Q: What is the target?

A: It is a hydrolase from Rhodococcus, or possibly one domain of it. The binder is a 63-residue minibinder.

Q: Where does the binder sit, given these sequences?

Target: MLMPPILSDMANDSGPPELVLFDLGGVLCRFEPDRRAAELAAAIGVTEDEIHALVFASGFDQECDLGIHSETAILERFRRLGFPGDRDELRRAWAKAFIPDRAVIDLAIALRSEGVVVATLSDNGPVLLAAIESVVTPSAIDEHVFSCMLGATKPDPAAFLAALEFLDARPQQTFFVDDNPVNVLSARRLGILAEQANKAADVGSALRSVGLLQTH

Starting binder: MNIEDVLTPEEIENHFRVVREGLAAGLSDPEIFVALRNFSFARGHKRVRLVIAVFKTARKKYP

The two are predicted to dock like this:
Amino acid sequence: MLMPPILSDMANDSGPPELVLFDLGGVLCRFEPDRRAAELAAAIGVTEDEIHALVFASGFDQECDLGIHSETAILERFRRLGFPGDRDELRRAWAKAFIPDRAVIDLAIALRSEGVVVATLSDNGPVLLAAIESVVTPSAIDEHVFSCMLGATKPDPAAFLAALEFLDARPQQTFFVDDNPVNVLSARRLGILAEQANKAADVGSALRSVGLLQTH
Amino acid sequence: MNIEDVLTPEEIENHFRVVREGLAAGLSDPEIFVALRNFSFARGHKRVRLVIAVFKTARKKYP
Repeated sequence: MLMPPILSDMANDSGPPELVLFDLGGVLCRFEPDRRAAELAAAIGVTEDEIHALVFASGFDQECDLGIHSETAILERFRRLGFPGDRDELRRAWAKAFIPDRAVIDLAIALRSEGVVVATLSDNGPVLLAAIESVVTPSAIDEHVFSCMLGATKPDPAAFLAALEFLDARPQQTFFVDDNPVNVLSARRLGILAEQANKAADVGSALRSVGLLQTH
Repeated sequence: MNIEDVLTPEEIENHFRVVREGLAAGLSDPEIFVALRNFSFARGHKRVRLVIAVFKTARKKYP
């Protein structure tokens, strides 16, 4: 049997993660898409069902998540549908779907205070990307990495690999937290440390399990 | 990735201009990255890894 030098070398490299990647919706924020639909419907003068059909069931939101449409193109499409607002109003409508989880945000701030790099890895389009600082305080996050930047969404391996390259991070020094177990499993297949979690207590326990935030 | 292996000097400068203009406009790094990606893709350079390399090179040059 090989006494694998690899296992020995990995043990020597196994300090706590240097990067934490958070999912946005379901982890850093509660995701409330009906709030966005209601805001857009009221602004345009249509029903929420019509917003769901035109934006979400049509696949347009998925195209935005892949970066197919610029923010300007998205605003122009909504103006053609009768949206009366400007770019900032569209950004606010998109942001309404995301309600920050203060307890998880506080964990992110605490990680940064300990010298850990904290980033988001989220499936989202350029409208929310432009508004994200109104949802998540800049003091909590070093970098936002959205699928619209990468042209790929989780659980596609390309999303994780491009995010790590953007962040100058190695998989084995990265801890990924997502509420979707399919995404967690995909990250693990790439050598990323990853845990499913969605409540602040679960997120805190996951962080401590890899040697981070050794409080209490 | 070595951006000089893929882009001409003129193309590199034009990509860098997108980054400079975004910085002057007060855009965040993710917003600038999306603008750069859209610029690069519109000119047939449709590889995200290239855009990452250009962005990082530009941001070292224009902090």

A: Its second and third helices cover a patch around the target's Leu129, Met149 and Phe166, edged by acidic residues. Below, residues numbered up to 63 are the binder's and higher ones the target's. All structures and effects described are a model's predictions, unverified by experiment. Each mutant is built on, and compared with, the best design so far.

Q: What does p.Asn14Asp/p.Ile52Ala do? Asn14 has no steady target contact; Ile52, in helix 3, rests on Glu165 and Phe166.

A: Predicted affinity falls, and the binder cannot be placed reliably. Alanine may leave a hydrophobic gap.

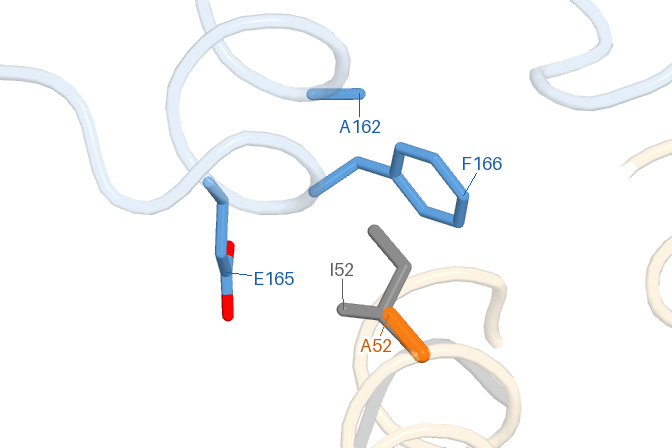
p.Ile52Ala laid onto the earlier pose near Glu165 and Phe166, with the old side chain gray, the new orange and target residues blue. Dashes in these pictures mark polar contacts in a single prediction; some don't hold up in repeat predictions, and the text doesn't count them.

Q: And p.Arg43Asn/p.Ile52Ser, changing the same isoleucine and an arginine that makes no lasting contact?

A: This is a predicted loss, again with an uncertain pose. Both mutants shorten residue 52, suggesting it needs reach, though neither isolates it.

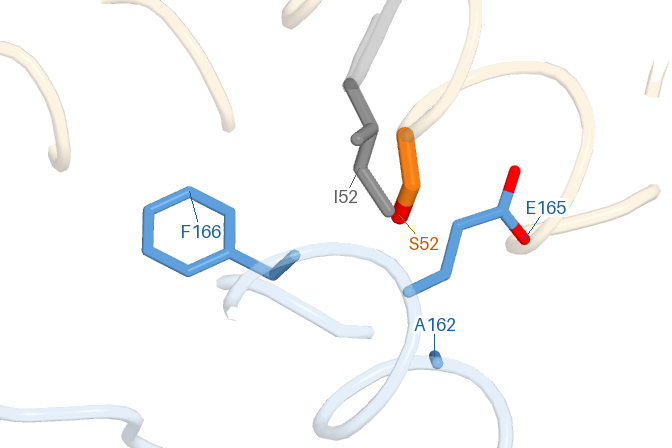
p.Ile52Ser beside Ala162, Glu165 and Phe166.

Q: In p.Glu31Asp/p.Phe33Trp/p.Lys56Arg, Glu31 starts against Ala130 and Phe33 against Met149 and Phe166. Lys56 pairs with Asp168 and hydrogen-bonds to the Glu165–Phe166 backbone. What happens?

A: The combination is computed to be unfavorable and is dropped. No dependable pose emerges; tryptophan might be too bulky, but the cause is unresolved.

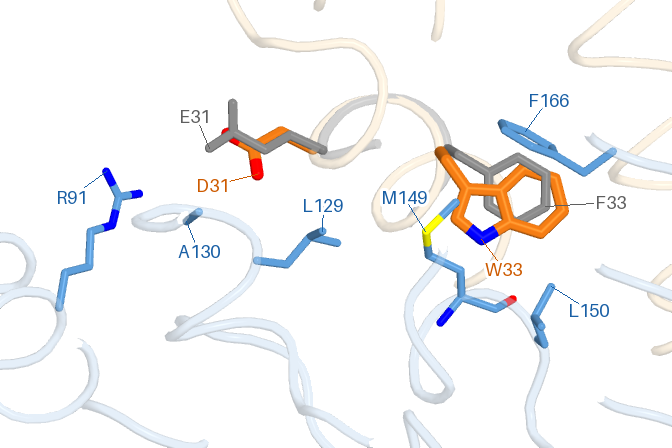
p.Glu31Asp/p.Phe33Trp laid onto the earlier pose near Ala130, Met149 and Phe166.

Q: What about p.Phe33Met/p.Asn38Asp/p.Val48Ile? Besides Phe33, it changes Asn38, which grazes Gly67 and Ser70, and Val48, which lies on Leu150.

A: Predicted affinity rises, making this the best design so far. Met33 keeps phenylalanine's partners, Asp38 only brushes Gly67, and Ile48 additionally reaches Ala162. Better hydrophobic fit may explain it, but no single mutation can be credited.

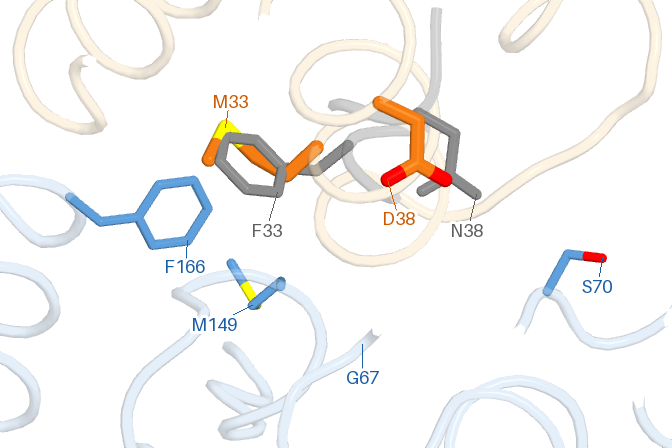
p.Phe33Met/p.Asn38Asp with Gly67, Ser70, Met149 and Phe166.

Q: How does p.Met33Phe/p.Phe41Gln fare? Met33 touches Met149 and Phe166, while Phe41, in helix 2, has no steady partner.

A: It brings a predicted loss and is set aside. Phe33 touches the same residues and Gln41 finds none. Pro30, Glu31 and Val34 lose packing, so helix 2 may sit less snugly.

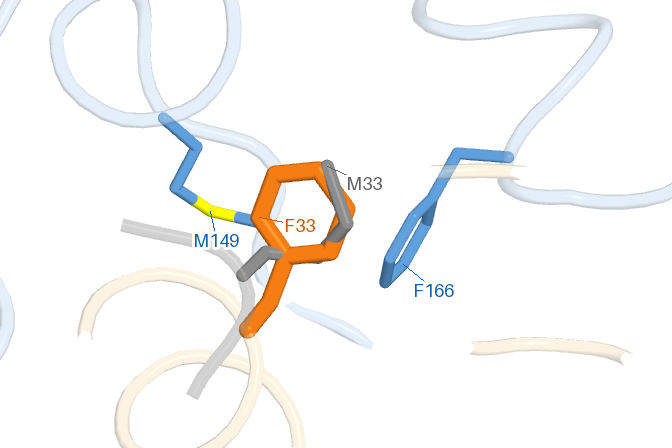
p.Met33Phe beside Met149 and Phe166.

Q: What of p.Arg37His/p.Phe41Gln? Arg37 hydrogen-bonds to the backbone of Leu66 and Gly67, a helical turn from the unengaged Phe41.

A: A large predicted gain makes this the best design so far. The pose shifts: His37 bonds to Gly67's backbone and packs against Ser70 and Met149, while Gln41 bonds to the backbone of Gly67, Ile68 and Ser70. Glu31 gains a salt bridge with Arg91. Since Gln41 found nothing alongside Arg37, the shorter histidine may let its amide reach the loop.

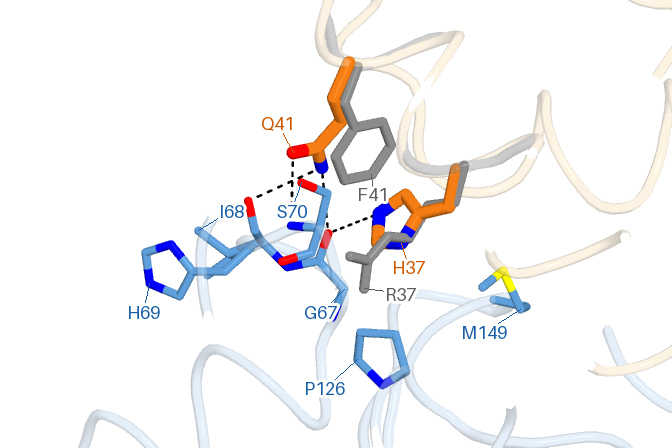
p.Arg37His/p.Phe41Gln near Gly67, Ile68, Ser70 and Met149, with the old binder laid onto the new pose.

Q: Ile48 now lies against Gly67, Met149 and Gly151, and Ile52 against Met149 and Phe166. What does p.Ile48Val/p.Ile52Arg do?

A: It is computed to be favorable and is carried forward. Val48 packs on Gly67, Met149 and Leu150. Arg52 retains isoleucine's partners, hydrogen-bonds to the Met149–Leu150 backbone and forms a salt bridge with Glu165. Arginine probably suits this spot because its long stem packs while its charged tip finds oxygens.

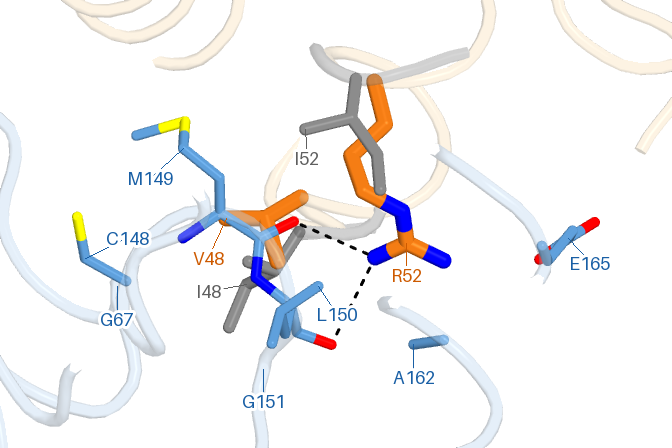
p.Ile48Val/p.Ile52Arg with Gly67, Met149, Leu150 and Glu165.

Q: And p.Pro30Arg/p.Val51Leu? Pro30, early in helix 2, nestles against Leu129, Ile132 and His144; Val51 skims Met149.

A: Predicted affinity falls sharply, so the mutant is discarded. Its placement is uncertain, and either larger side chain could crowd the interface.

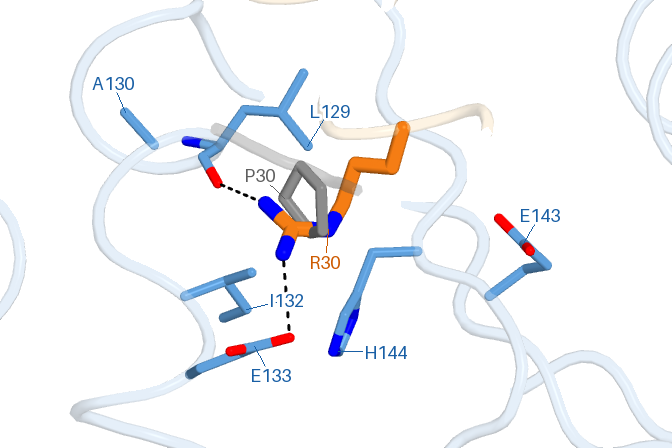
p.Pro30Arg near Leu129, Ile132 and His144.

Q: What follows from p.Leu23Arg/p.Met33Phe, where Leu23 has no stable contact and Met33 rests on Met149?

A: Predicted affinity holds about level, so nothing is adopted. Arg23 stays unengaged and Phe33 adds Leu129, but His37, Val48 and Arg52 lose some packing. These effects may cancel.

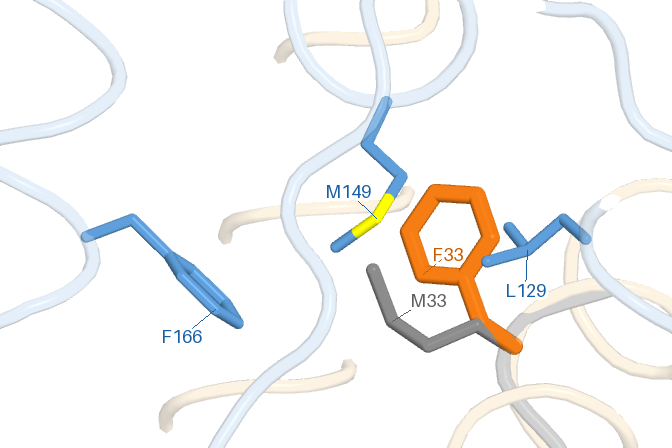
p.Met33Phe with Leu129, Met149 and Phe166.

Q: What about p.Asn2Asp/p.Lys56Arg? Asn2 has no regular partner; Lys56 engages Glu165, Phe166 and Asp168.

A: The pair is computed to be neutral and is not kept. Asp2 remains free. Arg56 holds Phe166 through packing and a backbone hydrogen bond but loses the other partners, suggesting the Asp168 salt bridge is dispensable.

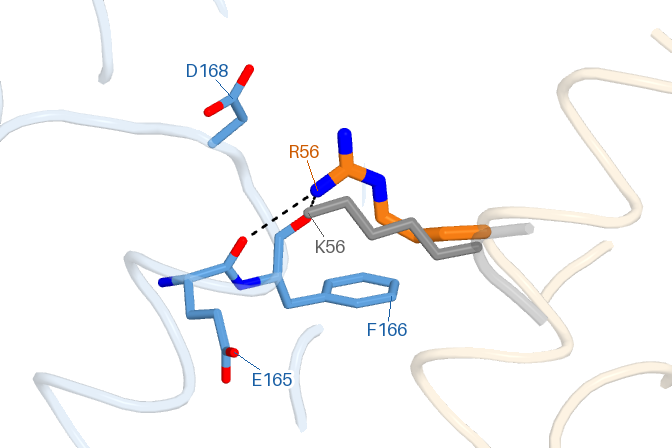
p.Lys56Arg beside Glu165, Phe166 and Asp168.

Q: How does p.His37Tyr/p.Lys56Glu compare? It replaces that lysine and the histidine touching Gly67, Ser70 and Met149.

A: The predicted loss is large, and the best design so far stands. In a shifted pose, Tyr37 retains only Met149 and Glu56 hardly reaches Phe166. Gln41 loses its bond to Gly67, and Asp38 a salt bridge with Arg87. Tyrosine may fit the loop poorly, and Glu165 and Asp168 probably repel glutamate.

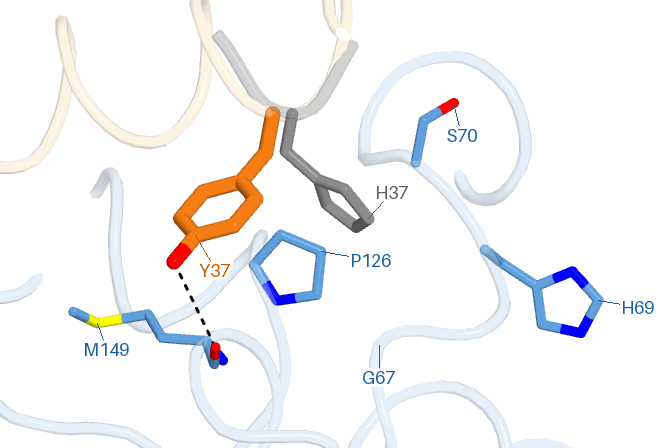
p.His37Tyr near Gly67, Ser70 and Met149.

Q: Glu31 pairs with Arg91 and touches Ala130, while Gln41 bonds to the Gly67–Ser70 loop. What does p.Glu31Leu/p.Gln41Arg do?

A: It is computed to be strongly unfavorable and is rejected. Leu31 keeps Ala130 but cannot form the salt bridge, Arg41 has no steady contact, and Arg52 loses Glu165. Removing polar anchors at both ends of helix 2 is the likely cause.

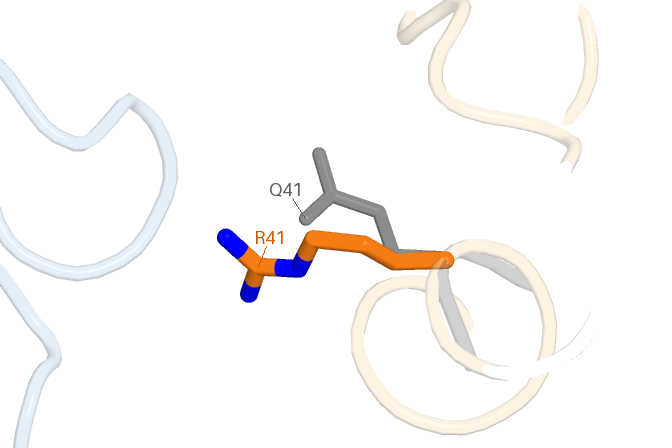
p.Gln41Arg, with the old binder laid onto the new pose and no target residue near enough to draw.

Q: And p.Ala53Glu/p.Tyr62Phe, at positions without steady target contacts?

A: Predicted affinity is essentially unchanged, so neither is retained. Phe62 stays unengaged. Glu53 comes near the like-charged Glu165, perhaps tolerated because it lies at the rim.

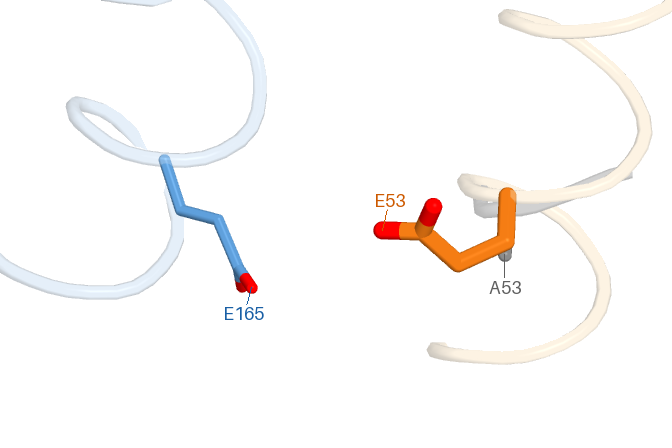
p.Ala53Glu beside Glu165.

Q: What about p.Pro30Arg/p.Arg52Glu? Pro30 sits on Leu129, Ile132 and His144; Arg52 engages Met149, Leu150, Glu165 and Phe166.

A: Predicted affinity falls steeply, and the mutant is left behind. Arg30 gains a salt bridge with Glu133 but loses Ile132, while Glu52 keeps only Phe166. Charge reversal near Glu165 is a plausible cause, though Arg30 may share the blame.

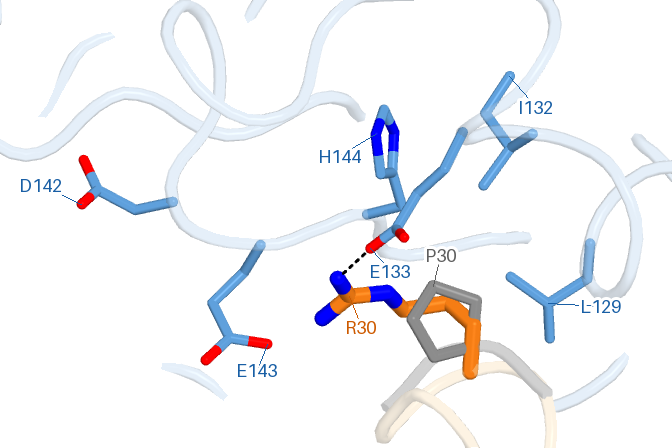
p.Pro30Arg with Leu129, Ile132, Glu133 and His144.

Q: How does p.Met33Phe/p.Ala42Glu/p.Lys60Glu fare? Of these, only Met33 steadily touches the target, at Met149.

A: There is no clear predicted gain or loss, so it is not adopted. Phe33 keeps Met149, Glu42 is free and Glu60 approaches the like-charged Asp168. Arg52 loses its salt bridge; the contacts do not explain why this costs so little.

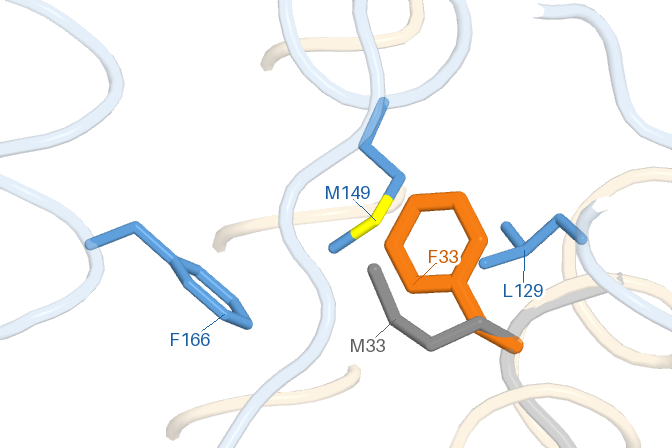
p.Met33Phe near Leu129, Met149 and Phe166.

Q: Which design is best overall?

A: It is p.Phe33Met/p.Arg37His/p.Asn38Asp/p.Phe41Gln/p.Ile52Arg, with position 48 back to valine. It has a confidently modelled interface and a large predicted gain over the start.

Final binder: MNIEDVLTPEEIENHFRVVREGLAAGLSDPEIMVALHDFSQARGHKRVRLVRAVFKTARKKYP

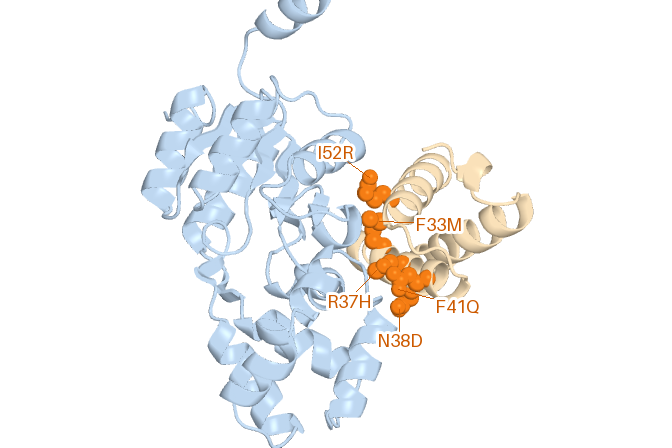
The final complex, with the target pale blue, the binder pale orange and side chains differing from the start as orange spheres.

Q: What does this target want from a binder?

A: The predictions favor hydrophobic packing flanked by polar anchors. Compact Pro30 and Val34 cover the Leu129 region, while Val48 and methionine or phenylalanine at 33 meet Met149, and Phe55 meets Phe166. His37 and Gln41 together supply hydrogen bonds to the loop backbone around Gly67. Acidic side chains at 31 and 38 pair with Arg91 and Arg87, and Asp38 also bonds to Ser70 and Thr72.

On helix 3, the predictions favor long, positive side chains facing the acidic edge: Arg49, Arg52, and lysine or arginine at 56. Extra negative charge at 53 or 60 appears tolerated.

They argue against small or acidic residues at 52, glutamate at 56, arginine at 30 or 41, leucine at 31, tryptophan at 33 and tyrosine at 37. Each appears only alongside other mutations, so these warnings are inferences.